# Designing a nanobody against a Brevibacillus reuszeri protein

The target is a hemoglobin-interacting domain-containing protein from Brevibacillus reuszeri.

Target sequence: MPAPDVTATATASRDVVFTFSTDAEGEAWRTNITGIYIDGNNRNYLPYFTINNAGTLATDGMGWSAGSTFTFIVKSNGYRDVVKTVTIPS

Starting nanobody binder (numbered sequentially): EVQLVESGGGVVQPGGSLRLSCAASGSTSNIRAMAWYRQAPGKQRELVALIQHNGNINSADSVKGRFTISRVNAKDTVYLQMNSLRPEDTALYYCYMLRRVGRGNVEYWGQGTLVTVSS

A model of the two together, with the target as the first chain:
């Protein structure tokens, strides 16, 4: 299934925020997430992302390298992968 | 500092059940998440089940409906109830904790408890 529309941004505090719909499809996508991965890294970073009903997945105090660009892959069972490239502010 | 100690691993027949426990000791304030990971021989370590501070739970597709993660009332203990066990569930199971420390986050890992599912 196609994922809902997801946008990805970096905050001034160097955290990453995914924003998605809060309708039934967005809720189904969110609740079926199995992992979040970066740059071909096999590590599942899902524990670092707070999942909530307000339509966001966000890190808090992750300390992503300033000026770096990361490609995030969000996997949700039954949905196509969400792939987003994010550049962390300097 | 934090130490995580797993228990409850063992040998069980296919279709059986086990309950893993992970007790955390030390400086256990500001826990963001606790989880179980597993690693089978020749495979990458994978997230099995995750419970976040707000109660949200996520699980690997391969264990949904069979494994349940739980945490007791802000106590520093997490459980993994494993039902309908299969040979492919054979692995070292690691307890994981993510804590907020100052402005950052720190990960903690247990030593692992072995689960073997065989006839």

All structures and outcomes here are computed predictions, not laboratory measurements.

## Design 1: p.Gln52Phe, p.Leu98His, p.Arg100His

Problem: The template, meaning the best design so far, is the starting nanobody. Its Gln52 hydrogen-bonds to the target's Phe49 and Ile51 backbone, Leu98 packs against target Pro47 and Tyr48, and Arg100 salt-bridges target Asp60. How does replacing all three fare?

Solution: The substitutions are predicted to be very harmful. Phe52 packs against target Leu46, Phe49 and Thr50 but loses the hydrogen bonds. His98 gains one to the target's backbone, while His100 hardly reaches Asp60. The lost polar contacts may outweigh these gains.

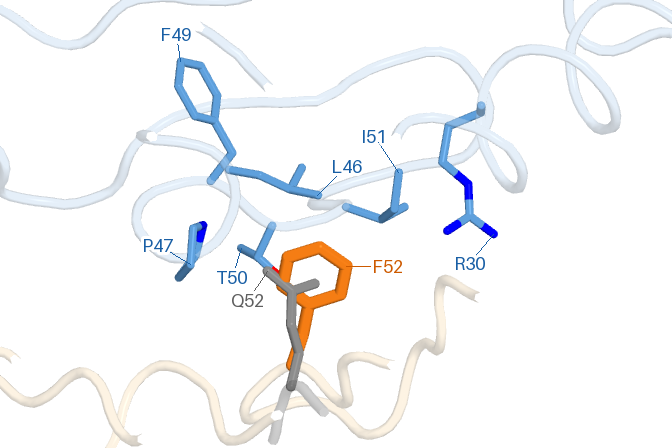
Binder p.Gln52Phe beside target Phe49 and Ile51, with the old side chain gray, the new orange and target residues blue. In every panel, a dashed line is a polar contact in that particular model; the text goes by what most predictions agree on, which may be fewer bonds.

## Design 2: p.Leu50Val, p.Asn56Met, p.Ser59Lys

Problem: Binder Leu50 rests on target Leu46 and Pro47, Asn56 hydrogen-bonds to the target's Ile51 backbone, and Ser59 grazes target Ile33 and Thr34. What follows from changing them?

Solution: This set is predicted to be helpful and becomes the template. Val50 keeps both partners, Lys59 stays peripheral, and Met56 spreads across target Arg30, Ile51, Asn52 and Asn53. Methionine's flexible reach plausibly repays the lost hydrogen bond, though its contribution is not isolated.

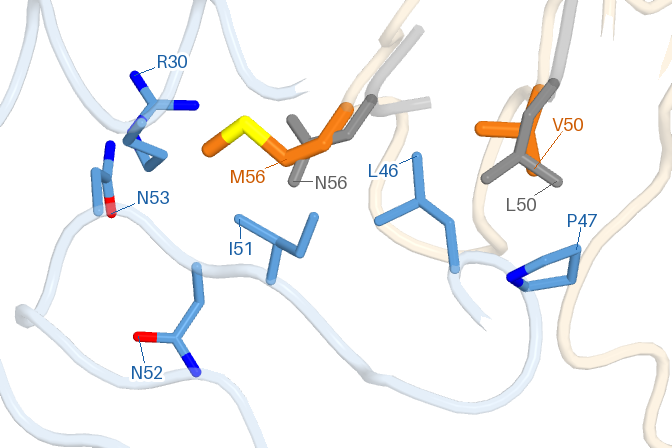
Binder p.Asn56Met and p.Leu50Val with target Arg30, Leu46, Pro47 and Ile51.

## Design 3: p.Val50Leu, p.Met56Glu, p.Arg100Lys

Problem: Binder Val50 touches target Leu46 and Pro47, Met56 covers the patch around target Arg30, and Arg100 holds target Asp60 by charge and a backbone hydrogen bond. How do the replacements compare?

Solution: Together they are predicted to be harmful. Leu50 keeps the same partners. Glu56 gains a salt bridge to target Arg30 but packs less widely, and Lys100 retains its salt bridge without the hydrogen bond. An extra charge pair apparently cannot offset these losses.

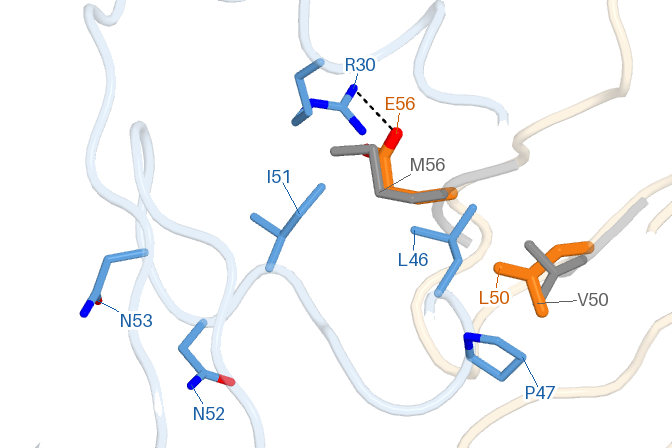
Binder p.Met56Glu and p.Val50Leu with target Arg30, Leu46 and Pro47.

## Design 4: p.Arg32Lys, p.Leu98Ile, p.Gly104Ala

Problem: Binder Arg32 hydrogen-bonds to target Tyr48, Thr50 and Asp60, Leu98 leans on target Tyr48, and Gly104 skirts target Gly61. What do these conservative substitutions do?

Solution: The combination is predicted to be harmful. Lys32 keeps only the bond to the target's Asp60 backbone, Ile98 adds target Pro47, and Ala104 remains marginal. Lysine's single amino group may be a poor stand-in for arginine's broad, flat tip.

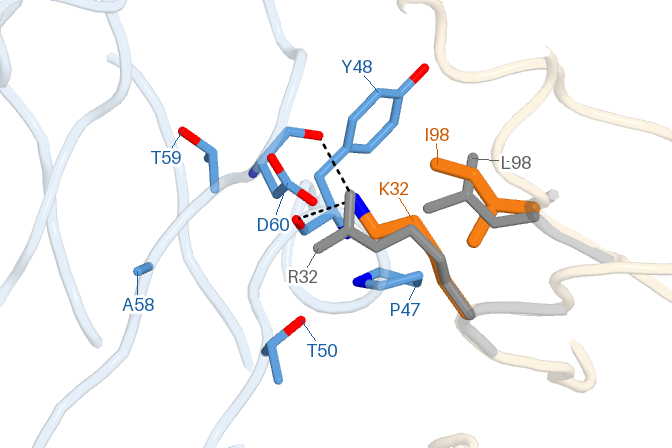
Binder p.Arg32Lys and p.Leu98Ile with target Pro47, Tyr48, Thr50 and Asp60.

## Design 5: p.Arg32Met, p.Tyr96Gly, p.Glu107Asp

Problem: Binder Arg32 bonds to target Tyr48, Thr50 and Asp60, and Tyr96 packs against target Pro47. Glu107 salt-bridges target Arg43 and hydrogen-bonds to target Tyr48. How does the interface respond?

Solution: These changes are predicted to be very harmful, and no reliable binding arrangement emerges. Removing a charge and a ring while shortening an acidic side chain could weaken several supports at once.

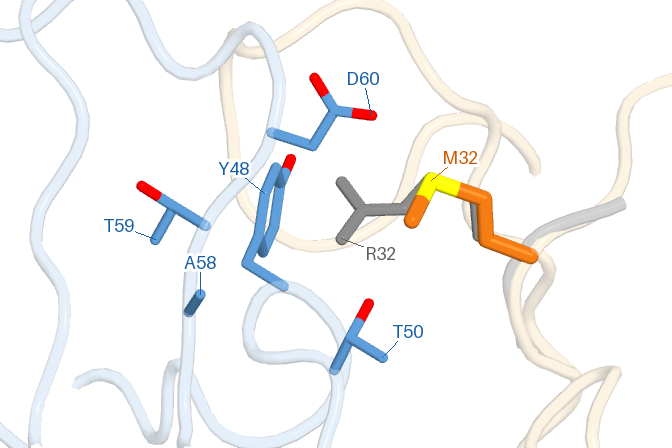
Binder p.Arg32Met overlaid on the template's pose, near target Tyr48, Thr50 and Asp60.

## Design 6: p.Gln52Trp, p.Asn54Leu, p.Lys59Tyr

Problem: Binder Gln52 and Asn54, in the CDR2 loop, both hydrogen-bond to the target's Ile51 backbone, while Lys59 brushes target Ile33 and Thr34. What happens with more hydrophobic residues?

Solution: The trio is predicted to be very harmful, leaving the binder's placement uncertain. Exposed backbone needs polar partners, which leucine cannot supply and bulky tryptophan may position badly.

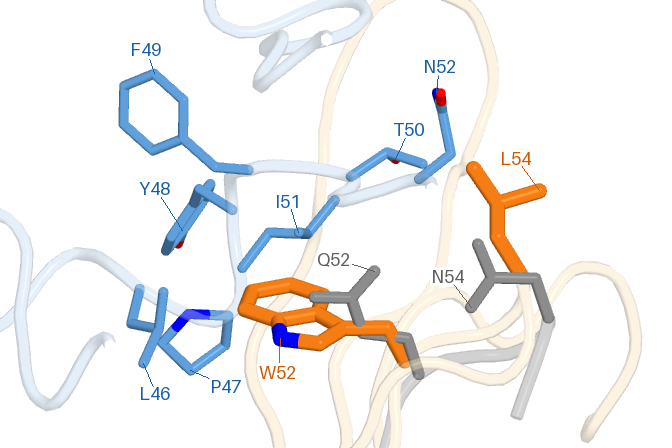
Binder p.Gln52Trp and p.Asn54Leu overlaid on the template's pose, near target Thr50 and Ile51.

## Design 7: p.Met56Trp, p.Asn58Leu, p.Arg103Ser

Problem: Binder Met56 lies across target Arg30 and Ile51 through Asn53, Asn58 hydrogen-bonds to the target's Arg30 and Ile33 backbone, and Arg103 grazes target Gly61. How does this variant compare?

Solution: It is predicted to be very harmful. Trp56 touches only target Arg30 and Ile51, Leu58 packs against target Leu46, and Ser103 stays marginal. Binder Gln52 also loses its hydrogen bond. Leucine resembles asparagine in size but cannot satisfy backbone groups, a likely cost.

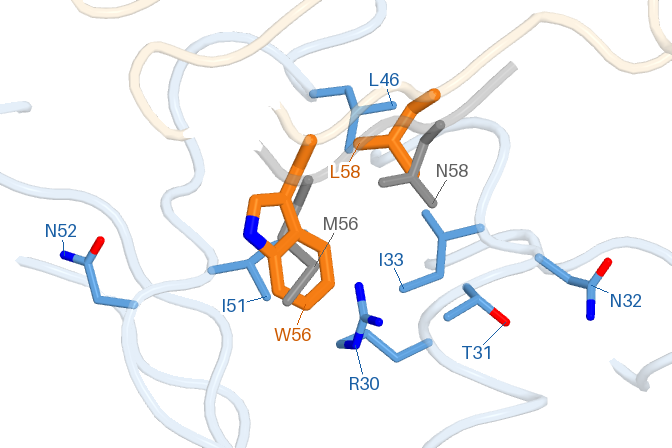
Binder p.Met56Trp and p.Asn58Leu with target Arg30, Ile33, Leu46 and Ile51.

## Design 8: p.Gln52Asn, p.Asn58Tyr, p.Leu98Ala

Problem: Binder Gln52 bonds to the target's backbone at Ile51, and Asn58 does so at Arg30 and Ile33. Leu98 contacts target Tyr48. What does resizing all three do?

Solution: Resizing is predicted to be very harmful, with no dependable model of the complex. Asn52 may fall short, Tyr58 may crowd its site, and Ala98 offers little packing surface.

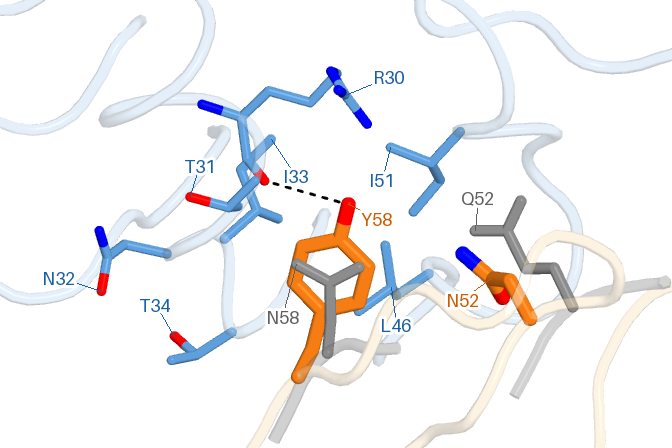
Binder p.Asn58Tyr and p.Gln52Asn with target Arg30, Ile33 and Ile51.

## Design 9: p.Asn58Phe, p.Leu98Tyr, p.Gly104Asn

Problem: Binder Asn58 bonds to the target's Arg30 and Ile33 backbone, Leu98 meets target Tyr48, and Gly104 lies just off target Gly61. How do larger side chains fare?

Solution: Enlarging them is predicted to be very harmful, and the binder finds no convincing position. No contacts can be read, but phenylalanine's inability to replace the Asn58 hydrogen bonds is one plausible cause.

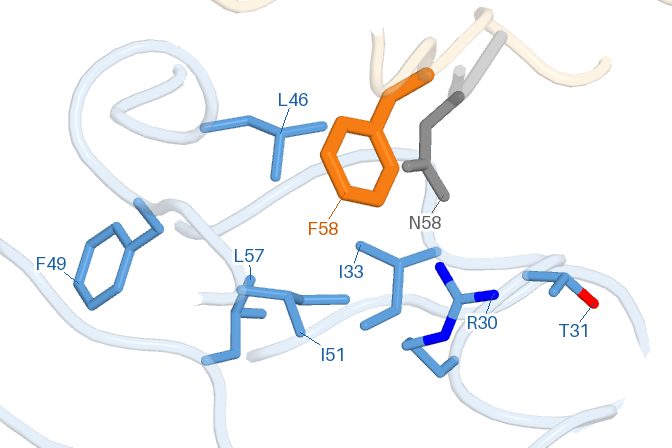
Binder p.Asn58Phe with target Arg30, Ile33 and Leu46.

## Design 10: p.Asn58His, p.Tyr96Arg, p.Arg103Ala

Problem: Binder Asn58 engages the target's Arg30 and Ile33 backbone, Tyr96 covers target Pro47, and Arg103 skims target Gly61. What results from exchanging them?

Solution: The exchange is predicted to be very harmful, and the binder docks differently. His58 now meets target Tyr48 and Met62, Arg96 bonds to the target's Pro47 and Phe49 backbone, and Ala103 makes only glancing contact. The original arrangement may depend on the amide at 58, the ring at 96, or both.

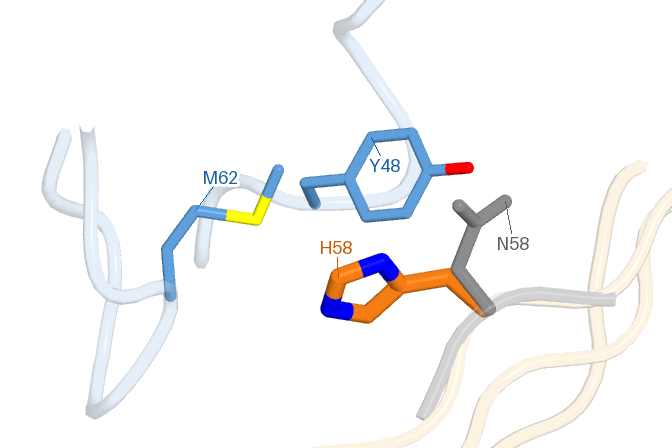
Binder p.Asn58His near target Tyr48 and Met62, with the template overlaid on this design's pose.

## Design 11: p.Tyr96Phe, p.Gly104Phe, p.Asn105Val

Problem: In CDR3, binder Tyr96 packs against target Pro47, Gly104 grazes target Gly61, and Asn105 hydrogen-bonds to the target's Asp60 and Gly61 backbone. What does a more hydrophobic loop do?

Solution: The new loop is predicted to be helpful, and this design becomes the template. Phe96 contacts target Pro47 and Tyr48, and Phe104 lies on target Gly63. Val105 packs against target Tyr48 and bonds backbone to backbone with target Gly61. Binder Arg32 loses its hydrogen bonds, so the added packing seems to more than compensate, although no single substitution can take the credit.

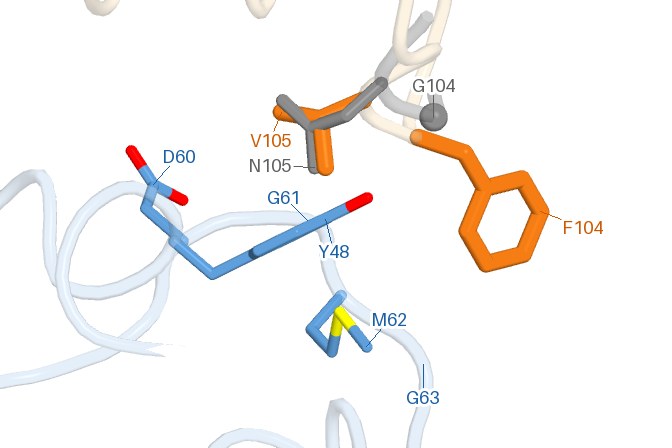
Binder p.Asn105Val and p.Gly104Phe with target Tyr48, Gly61 and Gly63.

## Design 12: p.Asn58Ile, p.Phe104Tyr, p.Val105Leu

Problem: Binder Asn58 now hydrogen-bonds to target Asn52 and the target's Arg30, Thr31 and Ile33 backbone. Phe104 covers target Gly63, and Val105 engages target Tyr48 and Gly61. How do these replacements perform?

Solution: They are predicted to be very harmful. Ile58 packs against target Leu46 and Ile51, Tyr104 leaves target Gly63, and Leu105 packs more widely but loses its backbone bond. The vanished network at binder position 58 is a likely contributor.

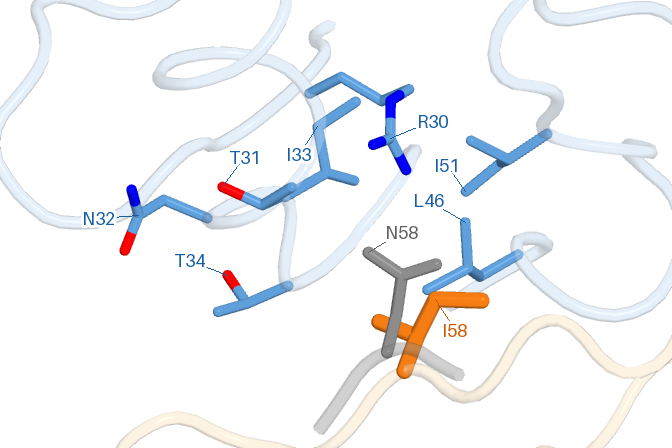
Binder p.Asn58Ile with target Arg30, Thr31, Ile33 and Leu46.

## Design 13: p.Val50Asp, p.Gln52Ser, p.Met56Gln

Problem: Binder Val50 sits against target Leu46 and Pro47, Gln52 bonds to the target's Phe49 backbone, and Met56 touches target Arg30, Thr31 and Asn52. What does a more polar CDR2 do?

Solution: This version is predicted to be very harmful and yields no trustworthy complex. Aspartate would put a charge against a hydrophobic patch, and serine may be too short to reach the backbone.

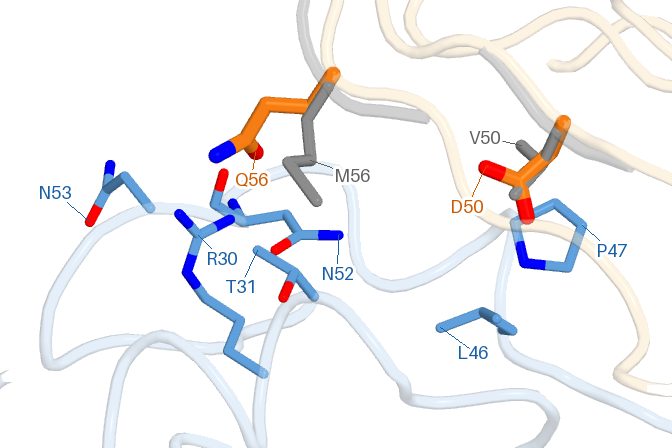
Binder p.Met56Gln and p.Val50Asp overlaid on the template's pose, near target Arg30, Leu46 and Pro47.

## Design 14: p.Ala33Thr, p.Lys59His, p.Glu107Pro

Problem: Binder Ala33 brushes target Pro47 and Thr50, Lys59 grazes target Ile33 and Thr34, and Glu107 bonds to target Arg43 and Tyr48. What is the net effect of changing them?

Solution: Overall, the change is predicted to be harmful. Thr33 packs against target Pro47 and His59 stays peripheral, but Pro107 loses both the salt bridge and the hydrogen bond, probably the larger effect.

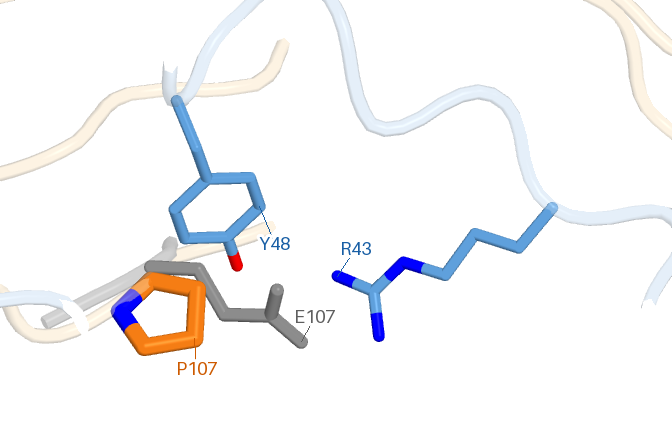
Binder p.Glu107Pro with target Arg43 and Tyr48.

## Design 15: p.Arg32Tyr, p.Asn58Gly, p.Arg103Lys

Problem: Binder Arg32 rests on target Thr50, Asn58 bonds to target Arg30, Thr31, Ile33 and Asn52, and Arg103 skirts target Gly61. How does this combination fare?

Solution: It is predicted to be very harmful. Tyr32 gains contacts with target Tyr48 and Asp60, and Lys103 stays marginal, but Gly58 makes none of asparagine's bonds. Since even glycine accompanies a loss, crowding alone seems unlikely to explain the results at 58.

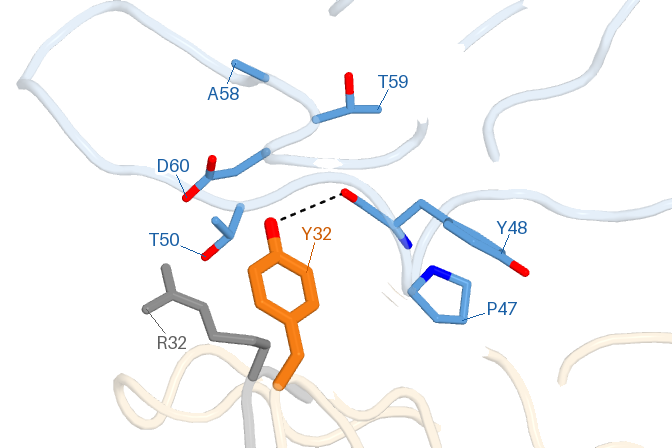
Binder p.Arg32Tyr with target Tyr48, Thr50 and Asp60.

## Design 16: p.Arg32Asp, p.Met56Leu, p.Glu107Met

Problem: Binder Arg32 touches target Thr50, Met56 contacts target Arg30, Thr31 and Asn52, and Glu107 pairs with target Arg43 and Tyr48. What happens when these change?

Solution: The substitutions are predicted to be very harmful, leaving the binding arrangement unresolved. Asp32 may be repelled by target Asp60, and Met107 cannot form a salt bridge.

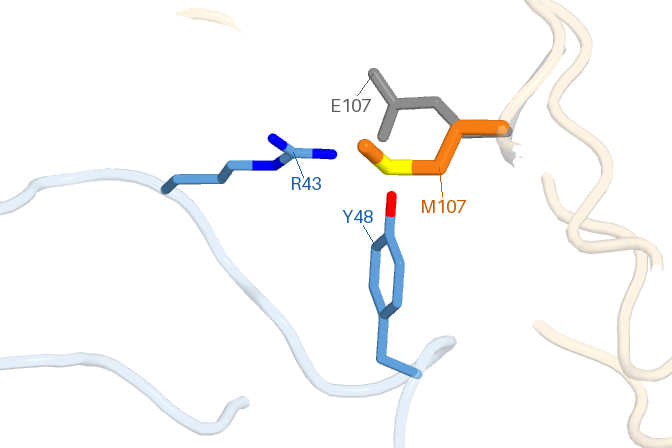
Binder p.Glu107Met overlaid on the template's pose, near target Arg43 and Tyr48.

## What this target wants

Design 11 is the best overall, predicted to be far better than the start and with a confidently modelled interface. It carries p.Leu50Val, p.Asn56Met, p.Ser59Lys, p.Tyr96Phe, p.Gly104Phe and p.Asn105Val.

Final sequence: EVQLVESGGGVVQPGGSLRLSCAASGSTSNIRAMAWYRQAPGKQRELVAVIQHNGMINKADSVKGRFTISRVNAKDTVYLQMNSLRPEDTALYYCFMLRRVGRFVVEYWGQGTLVTVSS

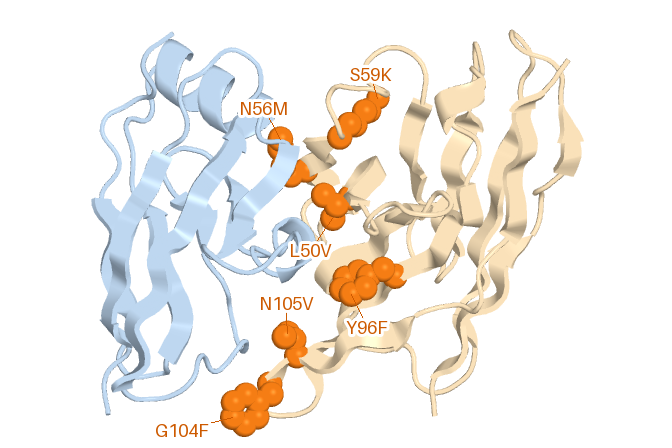
The final complex, with the target pale blue, the binder pale orange and side chains that differ from the start as orange spheres.

The predictions favor hydrophobic cover for target Leu46, Pro47 and Tyr48, supplied by binder Leu47, Val50, Phe96, Leu98 and Val105. Binder Phe104 extends this cover to target Gly63, while flexible Met56 suits the surface by target Arg30.

They also favor amides facing the target's backbone at binder positions 52, 54 and 58, and the salt bridges from binder Arg100 to target Asp60 and binder Glu107 to target Arg43. Substitutions always came in threes, so individual roles remain inferences. The predictions argue against placing charges on the hydrophobic patch, removing binder Arg32 or Glu107 and, most consistently, replacing binder Gln52 or Asn58.